An exposed patch of beta strands and loops, with acidic and basic side chains close together, poses an awkward chemical problem: a charge that suits one residue may repel its neighbour, and every polar contact competes with water. The target here was such a patch on urease subunit beta from Marinomonas sp., and the binder was an antibody Fv.

Target sequence: MIPGEIQVAEGVIELNVGRKTVKIRVENTGDRPVQIGSHYHFYEVNPALSFDRELTKGFRLNIASGTAVRFEPGQGREVELVEYAGTKTIYGFRGEVMGKLVGAE

Starting antibody: VH: QVQLVQSGAEVKKPGASVKVSCKASGYIFTNHKINWMRQAPGQGLEWMGWIYPRSGKKTYADKFQGRVTFTLDTSISTAYMELSRLRSDDTAVYYCARLNVGIVSGYPPKSIWGQGTLVTVSS VL: DVVMTQSPLSLPVTLGQPASISCRSSQSVVDSDGYTLLHWYLQKPGQSPQLLIYLVSKRASGVPDRFSGSGSGTDFTLKISRVEAEDVGVYYCMQYLNLRYTFGQGTKLEIK

Folding the sequences together gives this model.
């Protein structure tokens, strides 16, 4: 894949060119299951989830819209995050504004 | 320059309690678990448990359940470990550590340990 | 909890020669996503432990390539291709499945 080119998988119409992705390990330190929806701003997710949170400003789960990832009590698992389309330049500059744009904790 | 700086050495009598502090700097204190380990003289590392400052959740290793308490003062980015009913075999160096071994693409994990606190329990 | 067993516990080595340390877990340390949660630490004399190898085989930042890790199932190996004087210390394997950590007993590497 050439940088700047659009790559479209069957059933996917979103453009991924220029969006950052990261994979992180997330640990549910709590006694109850935690479920995080696809559009939730990952920096602000349930405080029972432990991970390199500071790296996730401006990111959401890289999963299909309208779906979610579940973390069982005591479970650690790797998830992939994707930068919001309009946030890559602002994120490095305006972290606090990202919290207002994508939700509250 | 992430750092964990621990309180100084302590000498205690059997039956007493000890409280070791661990002050964090260079990162957002609430975003990472603090693990506690100990190492008796000439012995290996032993995990005691962790506390997660963001939620206050904690877990103790079975061996220490009922004798160890983890607490926090988030206003000064400090974690505490208190071990009660001390015995002579609790003589050890106690460590706090950020054992974040999470997988992050392009970011190898880093393990940050305090300098250790010698606790000596003798009559 | 998962018991980690190292061998040997004492490892005298001639400078420039290879060294090998075994670590065995009492049960699988593979998480639900297929990652093997097995790390190696080195504690040099008078220092706090430092991460050496993560996820079985990946070198931590700044670790020379003479260090390598391997293994599968419950059997893991740390190898040093050519031992140098700075490699002396105690080596620990560690697992952290289910957010509970256990260390092996340690392997003390010394120069003959």
């Amino acid at each position: 894949m050439i940088p700047g080119e659009i790559q479209v998988a069957e059933g996917v119409i979103e453009l991924n060119v220029g969006r950052k992705t990261v994979k992180i390990r997330v640990e549910n330190t709590g006694d109850r299951p935690v479920q995080i929806g696809s559009h939730y701003h990952f920096y602000e997710v349930n405080p029972a989830l432990s991970f390199d949170r500071e790296l996730t400003k401006g990111f959401r789960l890289n999963i299909a819209s309208g779906t979610a990832v579940r973390f069982e009590p005591g479970q650690g698992r790797e998830v992939e995050l994707v930068e919001y389309a309009g946030t890559k330049t602002i994120y490095g500059f305006r972290g606090e504004v990202m919290g207002k744009l994508v939700g509250a904790e | 320059q992430v750092q964990l700086v621990q309180s100084g050495a302590e000498v205690k009598k059997p039956g007493a309690s000890v409280k070791v502090s661990c002050k964090a700097s260079g990162y957002i204190f609430t975003n990472h678990k603090i693990n506690w380990m100990r190492q008796a003289p000439g012995q290996g590392l032993e995990w005691m448990g962790w506390i997660y400052p963001r939620s206050g959740k904690k877990t103790y290793a079975d061996k220490f359940q009922g004798r160890v308490t983890f607490t926090l003062d988030t206003s000064i980015s400090t974690a505490y470990m208190e071990l009660s009913r001390l015995r002579s075999d609790d003589t050890a160096v106690y460590y706090c550590a950020r054992l974040n071994v999470g997988i992050v693409s392009g970011y190898p994990p880093k393990s940050i340990w305090g300098q250790g606190t010698l606790v000596t329990v003798s009559s | 909890d998962v018991v980690m067993t190292q061998s040997p516990l004492s490892l005298p080595v001639t400078l420039g020669q290879p060294a090998s340390i075994s670590c065995r877990s009492s049960q699988s340390v593979v998480d639900s996503d297929g990652y093997t949660l097995l790390h190696w630490y080195l504690q040099k004399p008078g220092q706090s432990p430092q991460l050496l190898i993560y996820l079985v085989s990946k070198r931590a930042s700044g670790v020379p390539d003479r260090f390598s890790g391997s293994g599968s199932g419950t059997d893991f190996t740390l190898k040093i291709s050519r031992v140098e004087a700075e490699d002396v210390g105690v080596y620990y394997c560690m697992q952290y499945l289910n957010l509970r950590y256990t260390f092996g007993q340690g392997t003390k590497l010394e120069i003959k």

All structures were predicted, and each outcome came from comparing those computed interfaces, not from measurement. Numbering runs sequentially along each chain rather than following an antibody scheme.

The first variant combined heavy-chain I103L with light-chain D33S. The isoleucine had formed a backbone hydrogen bond with target Arg25, while the aspartate lay against target Arg77 and bonded to the backbone of Glu78. Predicted affinity increased, and both mutations entered the running best. Leucine and serine kept those bonds and added packing against Arg25 and Glu78, respectively. Removing an acid beside Glu78 may have helped, though neither mutation was tested alone.

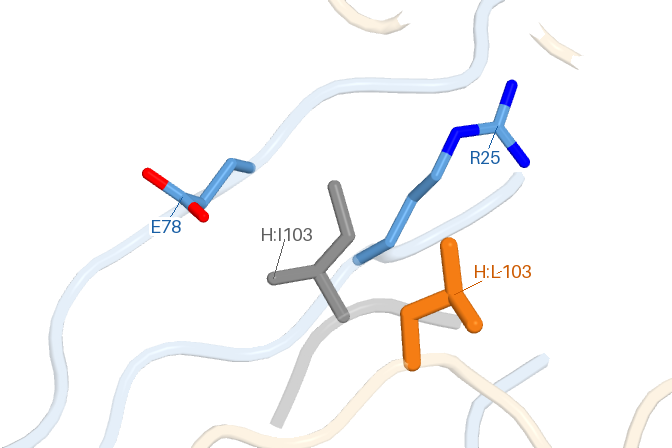
Heavy-chain I103L with target Arg25 and Glu78; in the close-ups, old side chains are gray, new ones orange and target residues blue. Here and below, any dashes link polar atoms that lie close in one sampled model; the text follows the consensus of the predictions, so the two can differ.

Light-chain Y96H replaced a tyrosine that only grazed target Arg25 and Glu27. The ranking was essentially unchanged, so the tyrosine stayed. Histidine made equally faint contact with both.

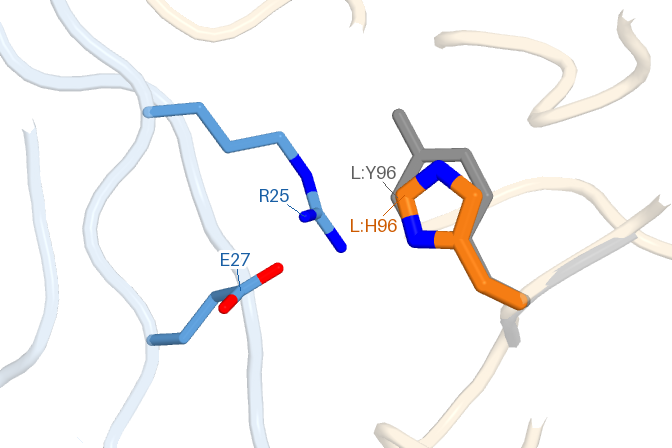
Light-chain Y96H near target Arg25 and Glu27, with the old binder overlaid on the new pose.

Heavy-chain S105Q came with light-chain L99S. The serine had bonded to the backbone of target Lys23, and the leucine rested on target Glu27, Thr29 and Gly74. This variant ranked about level and was set aside. Glutamine preserved the backbone pairing, while the new serine traded packing for a hydrogen bond to Glu27, possibly an even exchange.

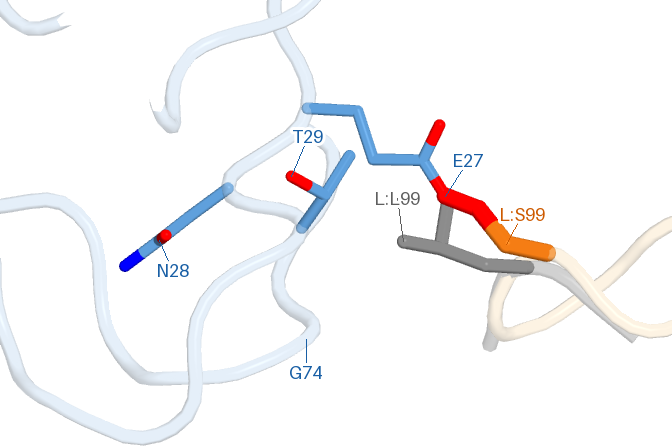
Light-chain L99S with target Glu27, Thr29 and Gly74.

Next came heavy-chain R54W and V101H with light-chain Y35R. The arginine had touched target Pro47 and Arg53, the valine had no stable partner, and the tyrosine hydrogen-bonded to target Glu78. The variant ranked far lower. The model could not place the antibody reliably, so no contact could be blamed.

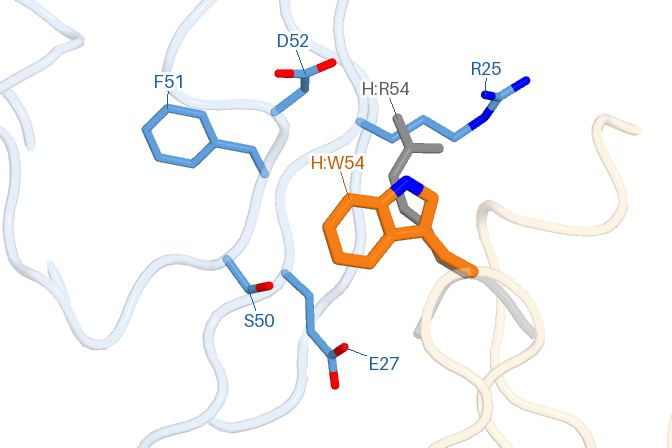
Heavy-chain R54W, with the old binder overlaid on the new pose and target Arg25, Glu27 and Asp52 drawn.

Heavy-chain N31E and R54M were joined by light-chain L99T. On the target, the asparagine had touched Arg53 and Glu54, the arginine Pro47 and Arg53, and the leucine Glu27, Thr29 and Gly74. Predicted affinity decreased. Methionine kept the arginine's packing, but threonine reached only Glu27. The glutamate bonded to target Tyr43 yet sat near Glu54, so repulsion may have contributed.

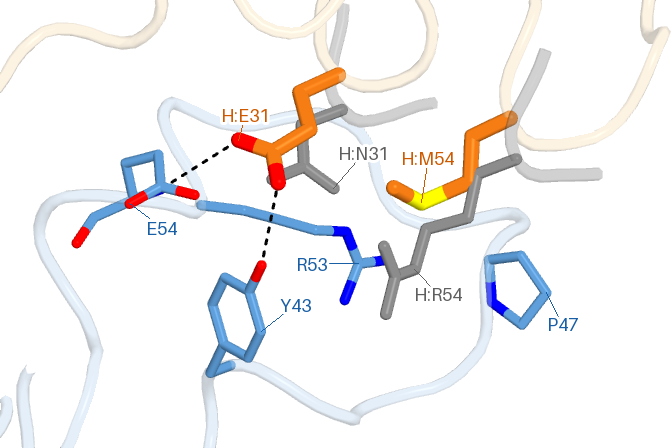
Heavy-chain N31E and R54M with target Tyr43, Pro47, Arg53 and Glu54.

Heavy-chain H32Y and light-chain S33H replaced a histidine contacting target Asp52 and Glu54 and a serine contacting target Glu78. By the model, this variant was less likely to bind. Tyrosine bonded to Asp52 and the new histidine to target Arg77, but light-chain Ser32 lost its bonds to target Gln75 and Gly76. That disruption may have outweighed the gains.

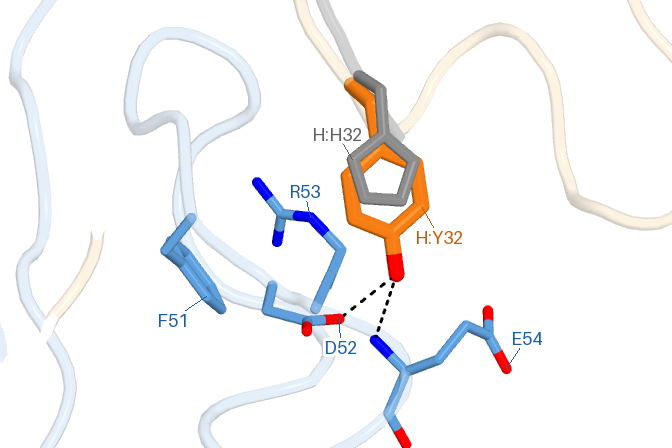
Heavy-chain H32Y beside target Asp52, Arg53 and Glu54.

Heavy-chain V104S was paired with light-chain L37F. The valine had nestled against target Ile24 and Leu55, and the leucine against target Arg25. The pair ranked lower. Phenylalanine still touched Arg25, whereas serine exchanged hydrophobic packing for a bond to target Asp52, plausibly a poor trade on a mostly polar surface.

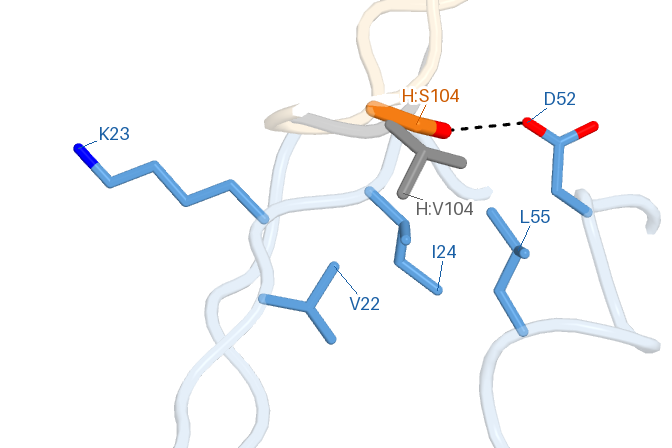
Heavy-chain V104S with target Ile24, Asp52 and Leu55.

Three heavy-chain mutations followed: K33L, K57N and P109K. Lys33 had formed a salt bridge with target Glu27, Lys57 lay on target Thr29 and Gly30, and Pro109 had no lasting contact. The variant ranked higher and became the running best. Asn57 both packed against and hydrogen-bonded to Thr29, Leu33 barely reached the target, and Lys109 had no steady partner in this structure. Heavy-chain Asn100 picked up Glu27, perhaps compensating for the lost salt bridge.

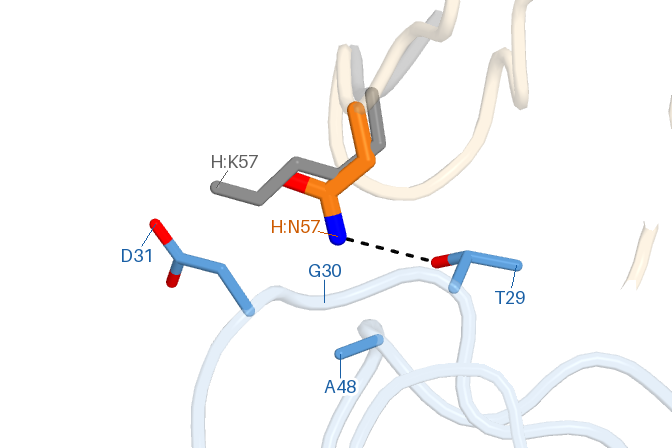
Heavy-chain K57N with target Thr29, Gly30 and Asp31.

On this background, light-chain Y96H was tried again, the tyrosine still just brushing target Arg25 and Glu27. Predicted affinity increased slightly, and the mutation was carried forward. Histidine remained a marginal contact and a few interactions elsewhere disappeared, so the contacts did not explain the gain.

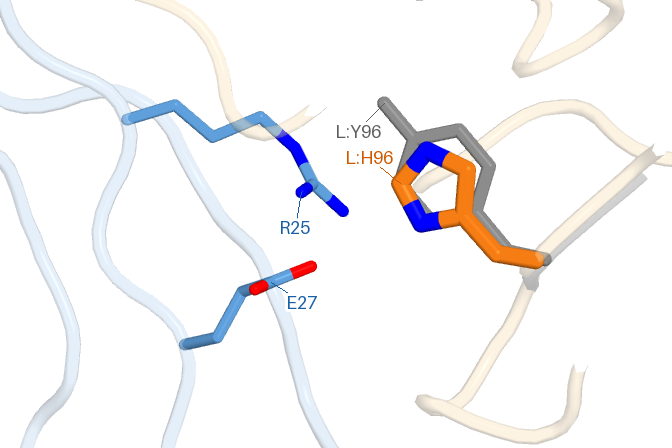
Light-chain Y96H beside target Arg25 and Glu27.

Heavy-chain N57K, alone, put lysine back where asparagine had bonded to target Thr29. The variant ranked far below the running best. Lysine still touched Thr29 and formed a salt bridge with target Asp31, but the hydrogen bond was gone. A short neutral donor apparently suited this spot better, perhaps because exposed salt bridges gain little over hydration.

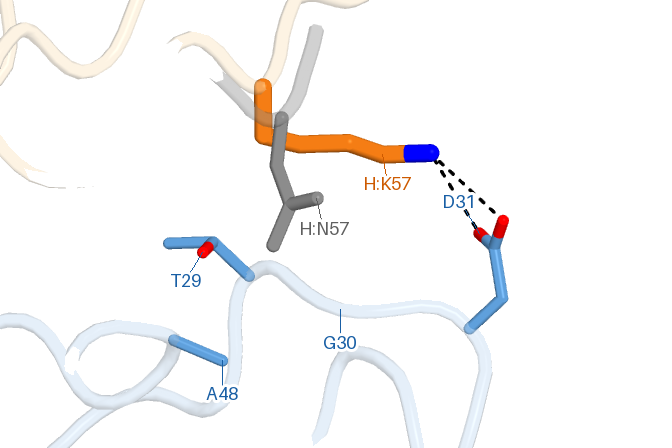
Heavy-chain N57K with target Thr29 and Asp31.

Light-chain H96Q exchanged the histidine at the fringe of target Arg25 and Glu27. Predicted affinity probably decreased, and histidine stayed. Glutamine hardly touched either residue, leaving no clear local explanation.

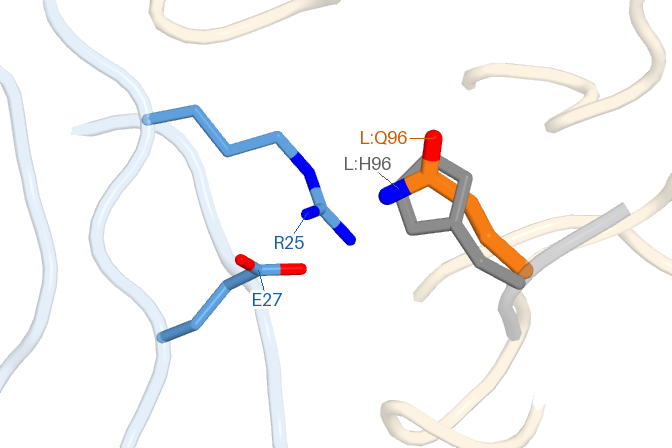
Light-chain H96Q near target Arg25 and Glu27.

Heavy-chain I28K and R54Y altered an isoleucine resting on target Glu54 and the arginine against target Pro47 and Arg53. The ranking barely moved, and neither was kept. Lysine made a salt bridge with Glu54 and tyrosine retained the packing, but heavy-chain Asn31 lost its own bond to Glu54, which may have cancelled any benefit.

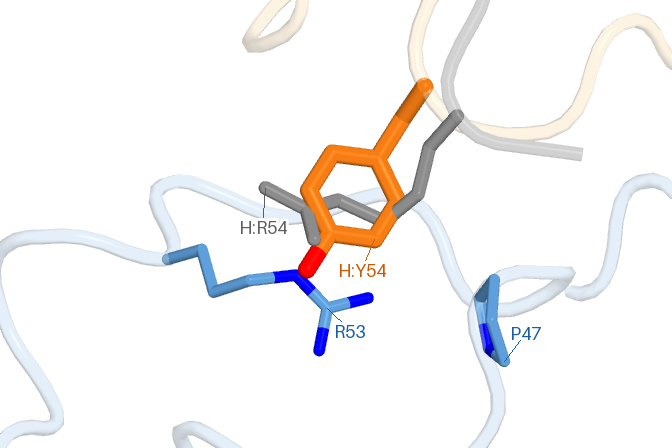
Heavy-chain R54Y with target Pro47 and Arg53.

Light-chain D31Q and N98L replaced an aspartate salt-bridged to target Arg25 and an asparagine skimming target Gly74. The model found this variant far less likely to bind. It gave no trustworthy pose, so the missing charge pair was a reasonable suspect but unproven.

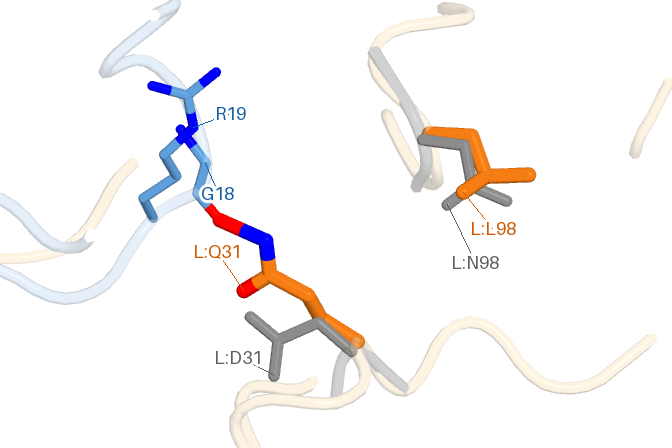
Light-chain D31Q and N98L, with the old binder overlaid on the new pose and target Gly18 and Arg19 drawn.

Heavy-chain R54Y and S105N were combined with light-chain H96D. On the target, the arginine had touched Pro47 and Arg53, the serine bonded to the Lys23 backbone, and the histidine grazed Arg25 and Glu27. Predicted affinity decreased sharply. Tyrosine kept the packing and asparagine the backbone pairing, while aspartate bridged to Arg25 but lay close to Glu27. Since R54Y had been tolerated in another combination, that repulsion seemed a likelier cause.

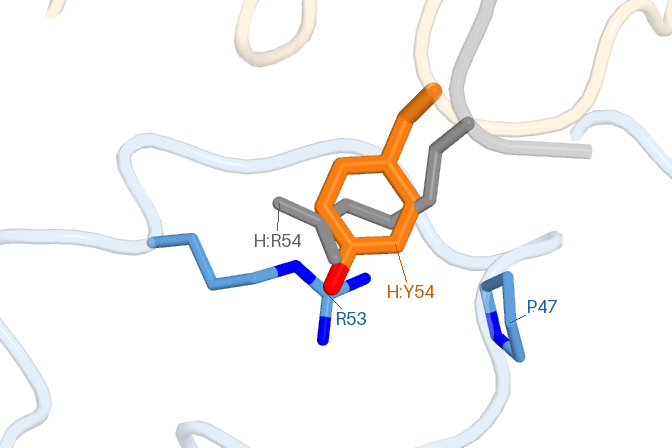
Heavy-chain R54Y against target Pro47 and Arg53.

Another variant carried heavy-chain N57R, L103I and K109P. The asparagine had bonded to target Thr29, the leucine lay on target Arg25, and the lysine by now formed a salt bridge with target Asp52. It ranked lower. Arginine reached target Asp31 and the Thr29 backbone, isoleucine paired with the Arg25 backbone, and proline lost Asp52. Either the long cation or the lost bridge could have been responsible.

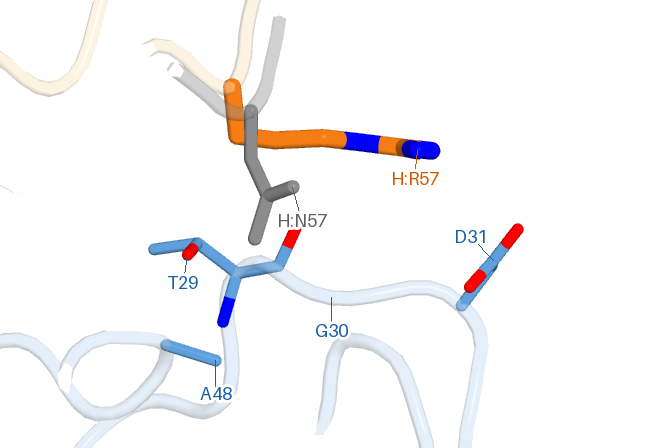
Heavy-chain N57R with target Thr29, Gly30 and Asp31.

Heavy-chain L33R and S105D changed a leucine loosely near target Glu27, Thr29 and Ser50, and the serine paired with target Lys23. Binding became less likely, by the model. Arginine engaged Glu27 and Ser50, but the aspartate's backbone paired with target Arg25 instead of Lys23, suggesting an unfavorable shift of the loop.

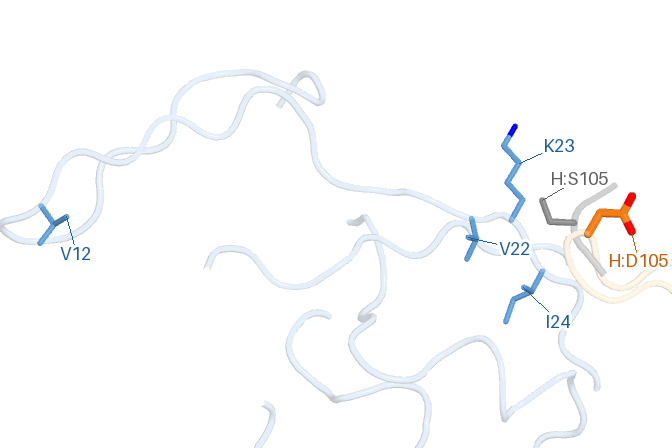
Heavy-chain S105D with target Val22, Lys23 and Ile24.

Heavy-chain N57K and light-chain S33D replaced the asparagine bonded to target Thr29 and the serine on target Glu78. The variant ranked far lower. Salt bridges formed to target Asp31 and Arg77, but the Thr29 hydrogen bond vanished. N57K alone had caused a large drop, so the aspartate's share was unclear.

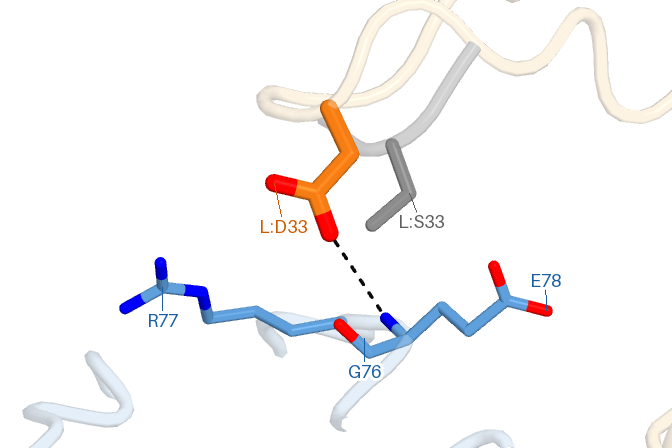
Light-chain S33D with target Gly76, Arg77 and Glu78.

Heavy-chain W50Q and light-chain H96K replaced a tryptophan lying on target Thr29 and the histidine near target Arg25 and Glu27. Predicted affinity decreased steeply. Lysine formed a salt bridge with Glu27, while glutamine made no stable contact. Losing the broad aromatic ring may have mattered, as may placing a cation near Arg25.

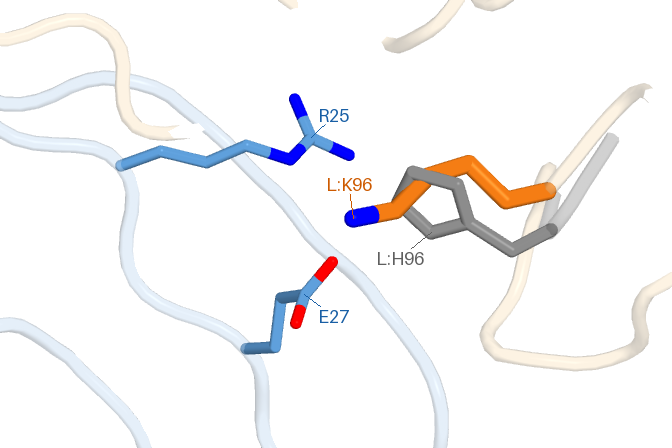
Light-chain H96K with target Arg25 and Glu27.

The overall best design carried heavy-chain K33L, K57N, I103L and P109K with light-chain D33S and Y96H. It ranked far higher than the start, with a confidently predicted interface.

Final antibody: VH: QVQLVQSGAEVKKPGASVKVSCKASGYIFTNHLINWMRQAPGQGLEWMGWIYPRSGNKTYADKFQGRVTFTLDTSISTAYMELSRLRSDDTAVYYCARLNVGLVSGYPKKSIWGQGTLVTVSS VL: DVVMTQSPLSLPVTLGQPASISCRSSQSVVDSSGYTLLHWYLQKPGQSPQLLIYLVSKRASGVPDRFSGSGSGTDFTLKISRVEAEDVGVYYCMQHLNLRYTFGQGTKLEIK

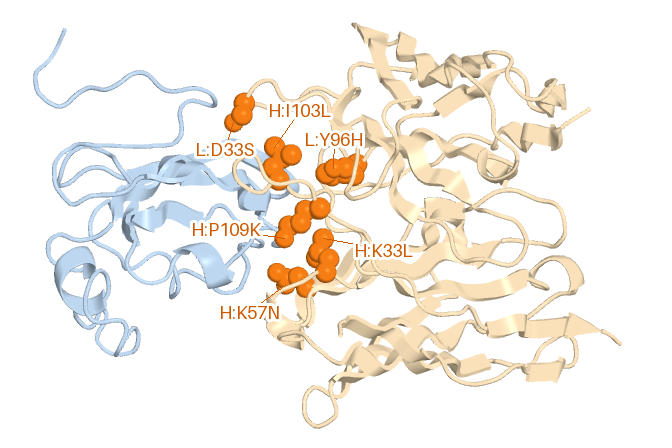
The whole final complex, with the target pale blue, the binder pale orange and side chains that differ from the start as orange spheres.

The predictions favored aromatic packing and a neutral hydrogen bond around target Thr29, supplied by heavy-chain Trp50, Tyr52 and Asn57, with the asparagine best supported by a single mutation. They also favored hydrophobic heavy-chain residues at 103 and 104 against target Arg25 and Leu55, an uncharged residue at 105 pairing with the target Lys23 backbone, and possibly lysine at 109 facing target Asp52. On the light-chain side, the preferred design kept an acid at 31 for target Arg25, serines at 32 and 33 and tyrosine at 35 along target Gln75 to Glu78, and, narrowly, histidine at 96.

The predictions argued against long cations at heavy-chain 57 and, on evidence from combined mutations only, against either charge at light-chain 96 or polar replacements for heavy-chain Trp50 and Val104. An added salt bridge was a poor guide on this mixed-charge surface, where preserving packing and well-placed hydrogen bonds generally ranked higher.